# Sequence changes in a minibinder against a Mytilus xylosyltransferase oxt-like protein

Target sequence, possibly a single domain of the protein: MNPDVSPTAAVSCLIKTCQNGNCVNDSCQCTPNYAGDYCQKAYSLSGCYWNDLPVELIIPLITPQICVDACIKGSYEYAGLRIGYRCKCGTNISDPFQAAMSACDVDCNGDSAYKCGGAQAMSIYHIV

Starting minibinder, 63 residues: KKTIEEITILYLNSLSLEELKEYLKAVEQEMKTNKGNSYDQRKNLKKIIKILKIFIKEKKKKQ

Predicted structure:
């Protein structure tokens, strides 16, 4: 266990200014298609892909915005969602292999209004 | 580029105490119900549980 693992204090809404969202309880609540600590990054769905991405996080109550935000924290340019709760991050879609959108048919565990990839395919978002 | 561990720490640091508690419940449930997980997936879940418990304790001290 790394001894440096501990939380840091959130920046107060009294001094925090969110670009594309509102500050609530010391965190920015971003409008759709924006993410980041200050909602400063736009993102959009690139499509459904058979490709993989190298960095995996498990986010049990995932939404596309939550996964994108995690990937922004790692300085990645792509966020991919698979099997309703897995988040993957990468720098590019090397040699893209696009799937039909029907292959990305699994609802996001955190919000069933969105699809979070499929059993084998990944819903991939580009972060601008 | 950051590692999986670094990203996890930054993500968890952005969560409130209540969100951390909900996350811990969800990860513990995933460990119990997904017994067919690969060795690497289960190892990663165990790491996340340890980190979550640390973060919850630390955030409780600051309230």
């Amino acid at each position: 266990m790394n001894p440096d693992v501990s939380p840091t204090a959130a920046v107060s809404c009294l001094i925090k200014t969110c670009q594309n969202g509102n500050c609530v309880n010391d965190s920015c609540q971003c409008t759709p298609n924006y993410a980041g600590d200050y909602c400063q990054k736009a993102y959009s769905l690139s499509g459904c892909y058979w490709n993989d991405l190298p960095v995996e996080l498990i986010i049990p109550l995932i939404t596309p915005q939550i996964c994108v935000d995690a990937c922004i924290k790692g300085s990645y340019e792509y966020a991919g969602l698979r099997i309703g709760y897995r988040c993957k991050c990468g720098t590019n879609i090397s040699d893209p292999f696009q799937a039909a959108m029907s292959a990305c048919d699994v609802d996001c565990n955190g919000d069933s209004a969105y699809k979070c990839g499929g059993a084998q395919a990944m819903s991939i978002y580009h972060i601008v | 580029k950051k590692t999986i561990e670094e990203i996890t720490i930054l993500y968890l640091n952005s969560l409130s105490l209540e969100e951390l508690k909900e996350y811990l419940k969800a990860v513990e449930q995933e460990m119990k119900t997904n017994k067919g997980n690969s060795y690497d997936q289960r190892k990663n879940l165990k790491k996340i549980i340890k980190i979550l418990k640390i973060f919850i304790k630390e955030k409780k001290k600051k309230q």

The site on the target comprised a loop near the N-terminus (Asp4 to Thr8), a strand and the loop after it (Val55 to Leu61), a helix and adjoining loop (Asp69 to Tyr76), and the strand residues Tyr85 and Arg86. All structures and effects on binding were computed, and none was measured. Each mutant was made from, and compared with, the best design up to that point, called the baseline. The first baseline was the starting design, which the model could not place reliably on the target.

## K2F and K59M

Changing Lys2 in the binder's N-terminal loop to Phe and Lys59 in helix 3 to Met gave a predicted loss. Both changes traded a positive charge for a hydrophobic side chain, but the binding mode remained uncertain, so no contact could explain the result.

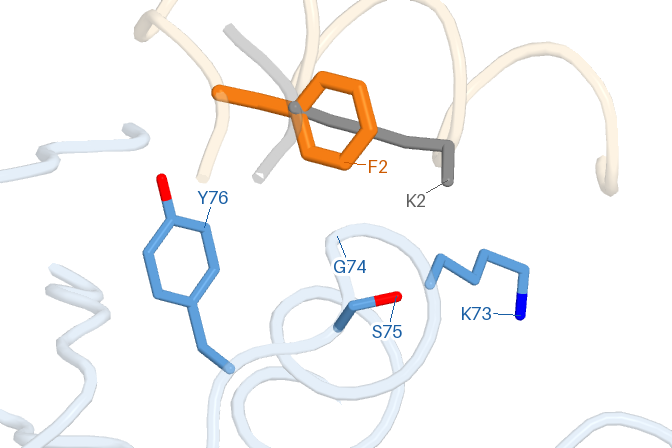
K2F near target Lys73, Gly74, Ser75 and Tyr76, with the old side chain in gray, the new one in orange and target residues in blue. Each close-up shows one of several predicted models, with close polar atoms joined by dashes; the text goes by what most predictions agree on, which may be fewer bonds.

## L10G

L10G, in helix 1, was disfavored by the calculation. Again there was no dependable pose to interpret. Glycine's flexibility may have weakened the helix, and the starting design was kept.

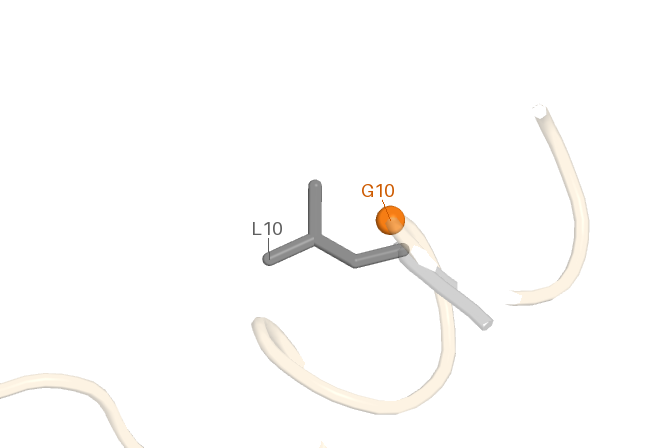
L10G, with the old binder laid onto the new pose and no target residue close enough to draw.

## E30F and N44Q

With E30F in helix 2 and N44Q in helix 3, the binder was far more likely to bind, by the model. A well-defined pose appeared. The new Phe30 rested against target Pro60 and Tyr85, ring-shaped side chains that suit an aromatic partner better than a carboxylate. Gln44, one methylene longer than Asn, hydrogen-bonded to the backbone of target Glu56 and Ile58 and lay against target Leu57 and Ile58. Neither change was tested alone, and both entered the new baseline.

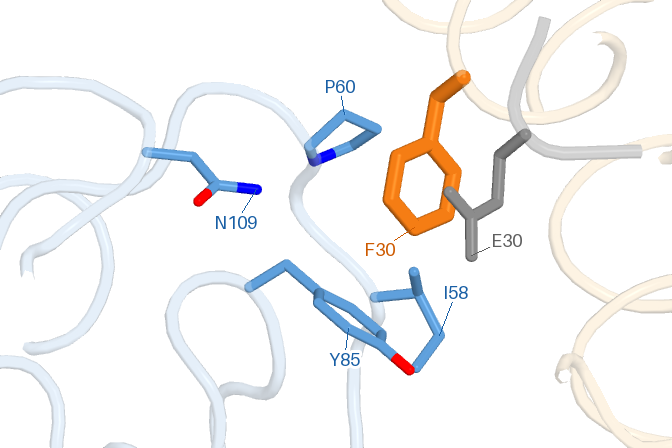
E30F with target Ile58, Pro60, Tyr85 and Asn109.

## F55V

F55V, in helix 3, produced a large predicted loss. The binder's Phe55 had covered target Val5, Ser6 and Pro7, and with Val in its place the pose as a whole became uncertain. Valine was probably too short to span this loop, and its branched side chain is also less suited to a helix.

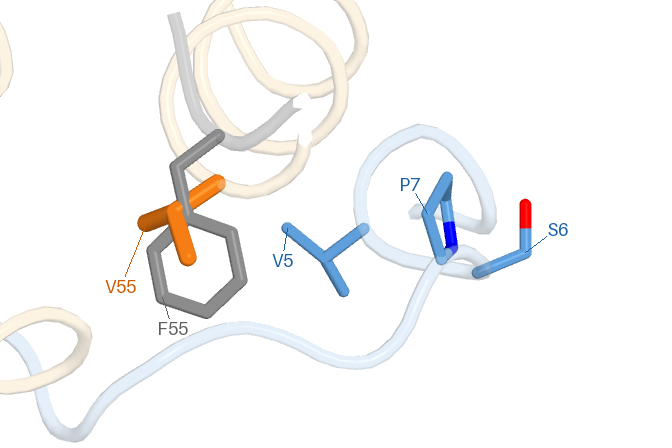
F55V with target Val5, Ser6 and Pro7.

## F55H

The calculation strongly disfavored F55H. Histidine kept a flat ring where the binder had met target Val5, Ser6 and Pro7, yet the model could no longer settle on a pose. Its ring is smaller and more polar, which suggested that this loop needed a broad hydrophobic face. Phe55 was retained.

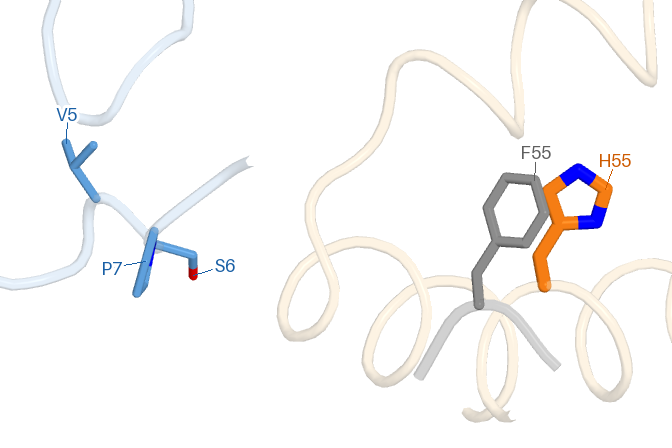
F55H with target Val5, Ser6 and Pro7.

## Y11L

Y11L, in helix 1, gave a large predicted gain. The binder's Tyr11 had touched target Ile66 and Lys73, whereas Leu11 met Ala70 and Lys73. A compact aliphatic side chain may have fitted better against the small alanine and the hydrocarbon stem of the lysine. The gain came despite lost contacts from binder Lys2, Val27 and Ile54 to target Tyr76, Pro60 and Met1, respectively. This mutant became the baseline.

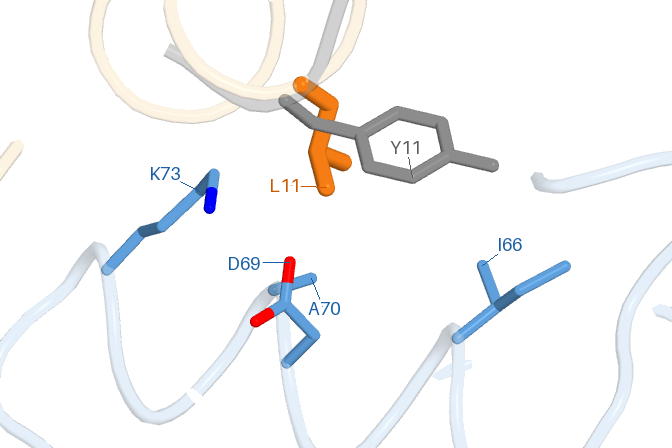
Y11L with target Ile66, Asp69, Ala70 and Lys73.

## F30M and F55L

The mutant carrying F30M and F55L was less likely to bind, by the model. Its Met30 kept target Pro60 and Tyr85 and added Ile58, but Leu55 made no lasting contact where Phe had covered the target's N-terminal loop. Binder Leu11 also moved from target Ala70 and Lys73 to Ile59. The result fitted a need for Phe55, although the two changes were not separated.

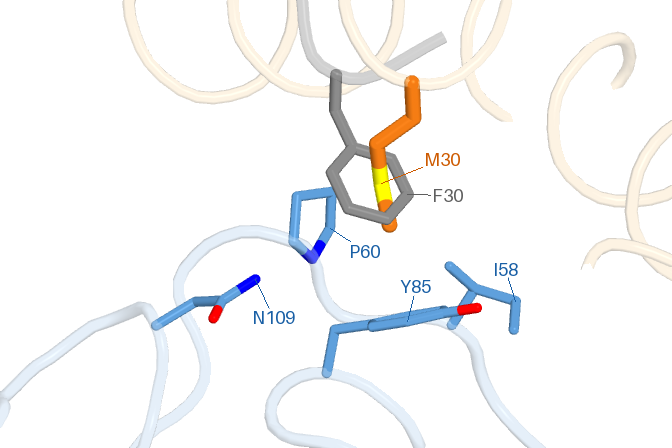
F30M with target Ile58, Pro60, Tyr85 and Asn109.

## K1H, K2R and Q41E

K1H and K2R in the N-terminal loop, together with Q41E in helix 3, were favored by the calculation. The binder's His1 preserved the contacts of Lys1 with target Ser75 and Tyr76, including a hydrogen bond to the Ser75 backbone, but gave up a salt bridge to Glu77. Binder Lys2 had bonded backbone to backbone with target Gly74, whereas Arg2 bonded to the backbone of Lys73.

At binder position 41, Gln had touched only target Ile58. Glu kept that contact and added a hydrogen bond to Tyr85 and a salt bridge to Arg86, while coming close to the like-charged Glu56. These new bonds were a plausible source of the gain, but no mutant isolated them. All three changes were carried into the baseline.

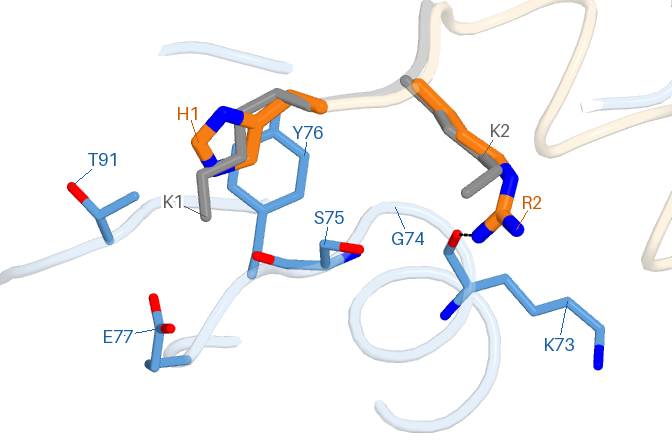
K1H and K2R with target Lys73, Gly74, Ser75, Tyr76, Glu77 and Thr91.

## A26I

A26I, in helix 2, left predicted binding essentially unchanged. Both Ala and Ile touched target Leu61, while binder Tyr23 lost its own contact with that residue. The extra bulk may simply have replaced one hydrophobic contact with another, and Ala26 was kept.

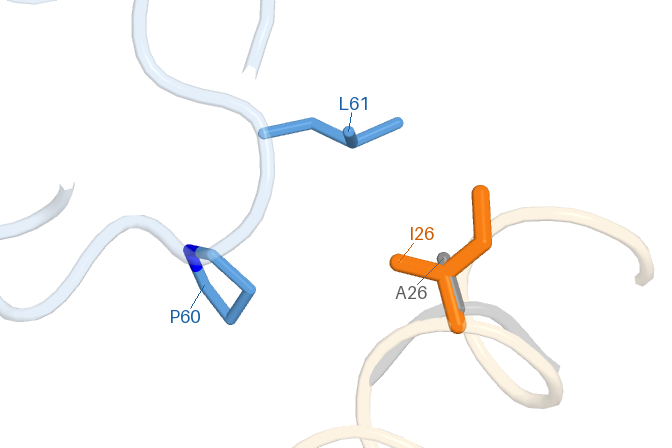
A26I with target Pro60 and Leu61.

## Y23F

A large predicted loss followed Y23F in helix 2. The binder's Phe23 still touched target Leu61 and added Ile59. Elsewhere, binder Gln44 lost its hydrogen bond to the target Glu56 backbone and its contact with Leu57, and binder Ile7 parted from target Lys73. The Tyr hydroxyl had shown no hydrogen bond to the target, so the local contacts did not explain why its removal mattered.

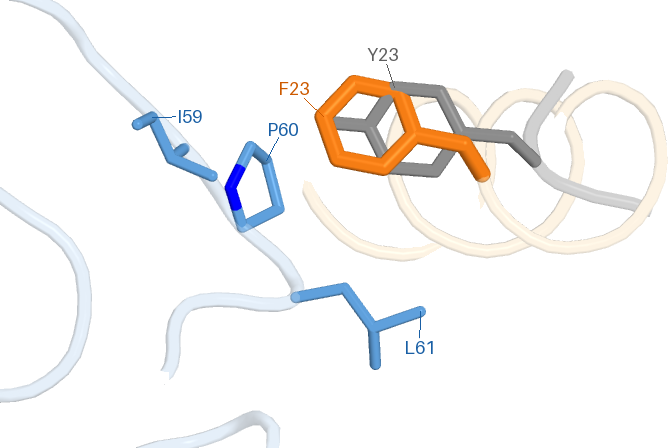
Y23F with target Ile59, Pro60 and Leu61.

## L45M

L45M, in helix 3, made the binder much less likely to bind, by the model. Its Leu45 had sat against target Ile58 and Pro60, whereas Met reached only Ile58. Binder Ile7, Leu11 and Tyr23 also lost contacts with target Lys73, Ala70 and Leu61, respectively. Since Met is also hydrophobic, the branched, less flexible shape of Leu may have been what seated the binder.

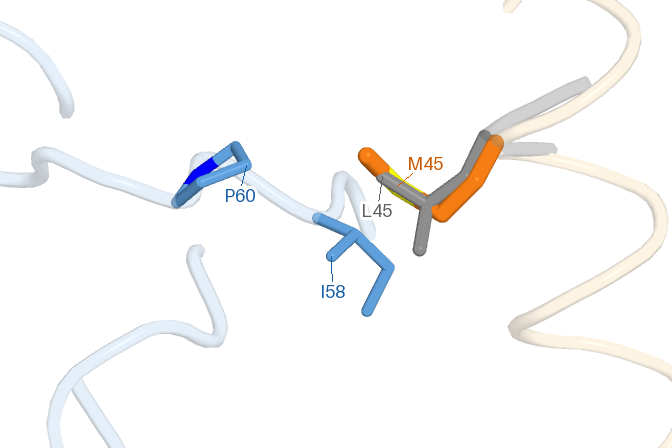
L45M with target Ile58 and Pro60.

## Y39K and F55V

Y39K and F55V, both in helix 3, were strongly disfavored by the calculation. Binder position 39 had no consistent contact with the target as Tyr or Lys. Val55 let go of target Val5, Ser6 and Pro7, and binder Asn13 lost its hydrogen bonds to the neighboring target Thr8. F55V alone had given a large loss on an earlier baseline and was the likelier cause.

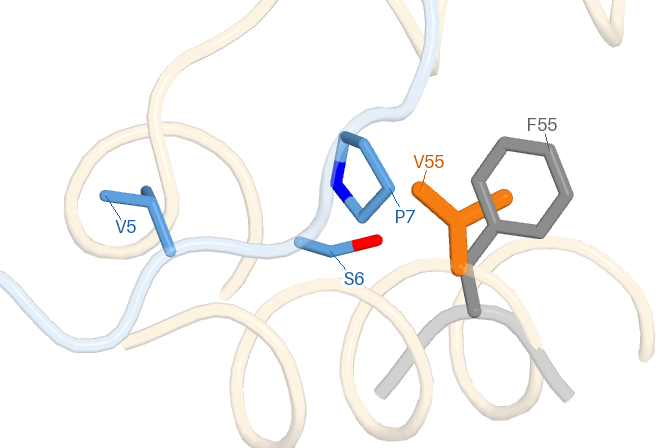
F55V with target Val5, Ser6 and Pro7.

## Q29K

The calculation was indifferent to Q29K in helix 2. Neither side chain engaged the target consistently, which probably explained why the added charge was tolerated. The baseline did not change.

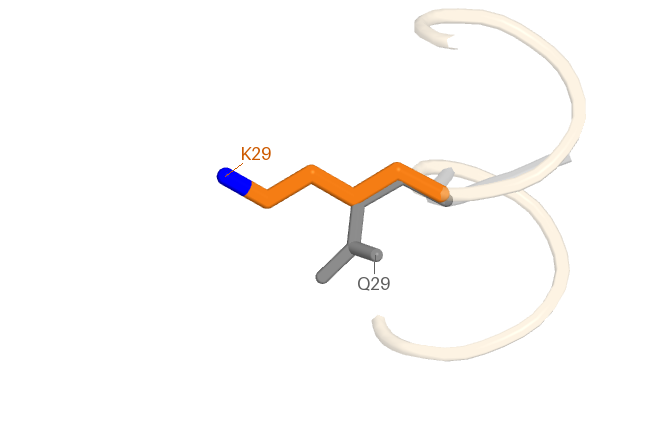
Q29K, with no target residue close enough to draw.

## L12Y, Y23F and A26G

Combining L12Y in helix 1 with Y23F and A26G in helix 2 gave a large predicted loss. Binder position 12 stayed off the interface, and Phe23 again met target Ile59 and Leu61. Gly26 only grazed target Pro60 and Leu61, and binder Ile7 and Leu11 lost contacts with the target helix. Y23F alone had been strongly disfavored, so the effect of the other two changes was unclear.

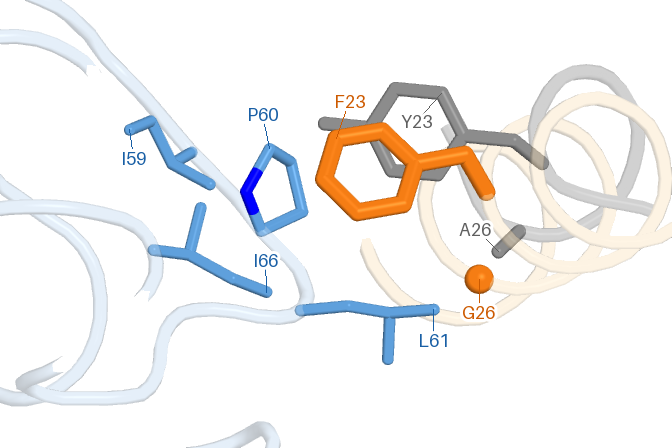
Y23F and A26G with target Ile59, Pro60, Leu61 and Ile66.

## E22K and L45M

By the model, E22K in helix 2 with L45M left the binder far less likely to bind. Its residue 22 stayed clear of the target. Met45 touched both target Ile58 and Pro60 this time, so a missing Pro60 contact could not be the whole explanation for methionine's effect. Binder Gln44 lost its bond to the target Glu56 backbone and binder Leu11 again left target Ala70, consistent with a subtly altered fit.

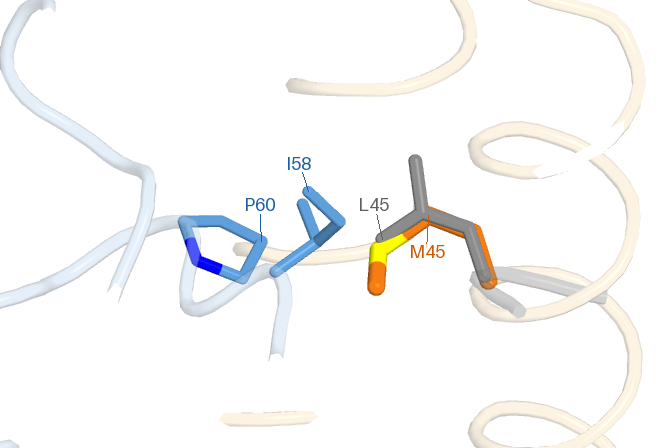
L45M with target Ile58 and Pro60.

## T8F and L45M

T8F in helix 1, paired with L45M, was disfavored by the calculation. The binder's Thr8 had only brushed target Leu57, whereas Phe8 lay against Leu57 and Ile59. Met45 kept target Ile58 but not Pro60. The loss was smaller than with L45M alone, suggesting that the added hydrophobic contact partly compensated, although T8F was not tested by itself.

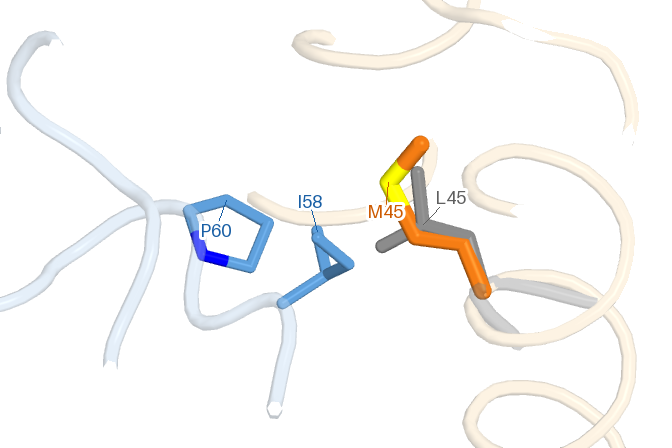
L45M with target Ile58 and Pro60.

## E22K

E22K alone brought neither a predicted gain nor a loss. The binder side chain made no persistent target contact with either charge. This pointed to L45M as the cause of the loss when the two were combined, and Glu22 was kept.

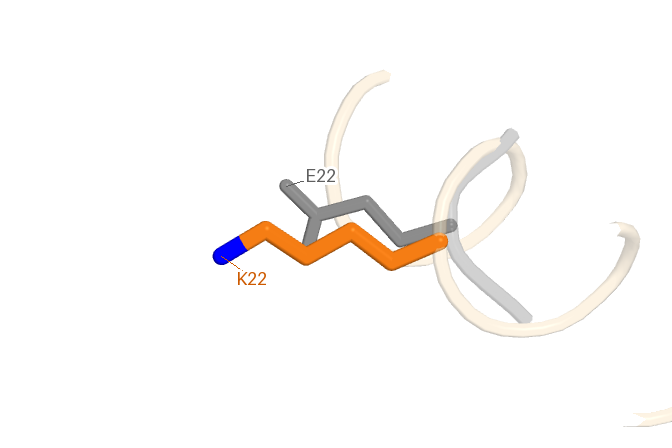
E22K, with no target residue close enough to draw.

## L45Q

L45Q resulted in a large predicted loss. The binder's Gln45 scarcely reached target Ile58 and left Pro60, and binder Ile7, Leu11 and Tyr23 lost the same contacts as with L45M alone. A polar amide was probably a poor match for this nonpolar patch, and Gln, like Met, lacked the shape of Leu.

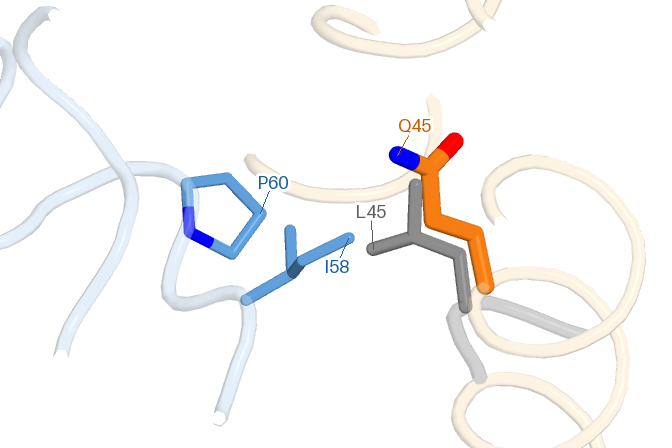
L45Q with target Ile58 and Pro60.

## I4P, L12Y and A26G

The calculation strongly disfavored I4P, L12Y and A26G together. In helix 1, binder Ile4 had touched target Val55 and Leu57, whereas Pro kept only Val55, and Tyr12 stayed away from the target. Gly26 had little contact with target Leu61, and binder Gln44 lost its bond to the target Glu56 backbone. Pro and Gly both reduced hydrophobic contact and can disturb helices, but the loss could not be assigned to one change.

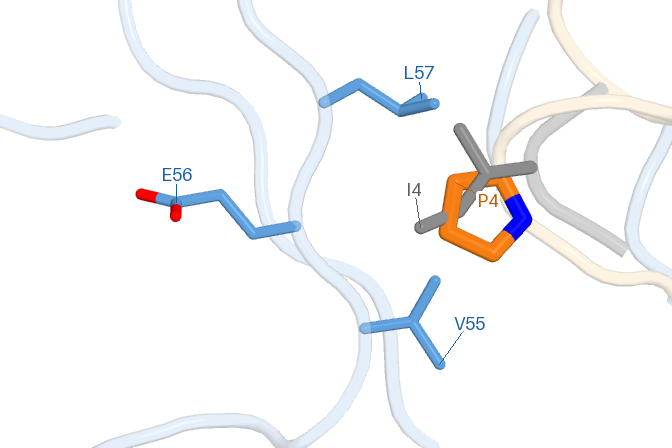
I4P with target Val55, Glu56 and Leu57.

## The best design

The best design carried K1H, K2R, Y11L, E30F, Q41E and N44Q. It had a confidently modelled interface and was far more likely to bind than the starting design, by the model.

Its sequence was: HRTIEEITILLLNSLSLEELKEYLKAVEQFMKTNKGNSYDERKQLKKIIKILKIFIKEKKKKQ

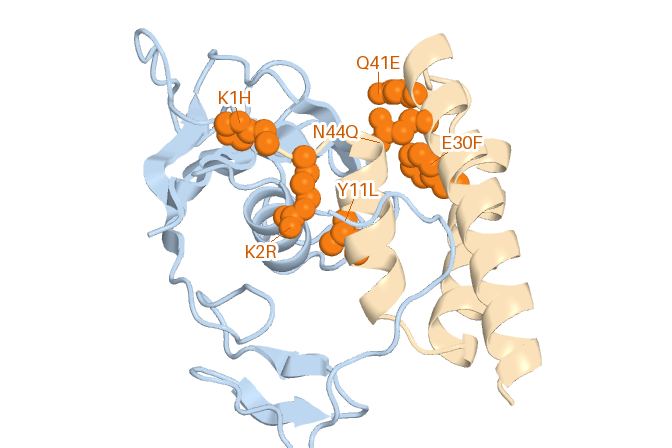
The final complex, with the target in pale blue, the binder in pale orange and side chains that differ from the start as orange spheres.

## What the predictions favored at this site

The predictions favored well-fitted hydrophobic side chains on three parts of the target. Along the stretch from Val55 to Leu61, the binder placed Leu45 against Ile58 and Pro60, Phe30 against Pro60 and Tyr85, Tyr23 and Ala26 against Leu61, and Ile4 against Val55 and Leu57. The target's N-terminal loop called for the broad nonpolar ring of binder Phe55. At target Ala70 and Lys73, Leu was preferred to Tyr at binder position 11, with binder Ile7 alongside.

Polar groups were favored where they had partners: binder Gln44 at the backbone of target Glu56 and Ile58, and binder Glu41 at target Tyr85 and Arg86. Like Phe30, His1 and Arg2, these residues were supported only in combination with other changes.

The clearest substitutions to avoid in the binder were Val or His at position 55, Met or Gln at 45, and Phe at 23. Every mutant that put Gly or Pro into a helix was also disfavored, though most carried other changes. Positions 22 and 29, away from the interface, accepted Lys with no predicted benefit.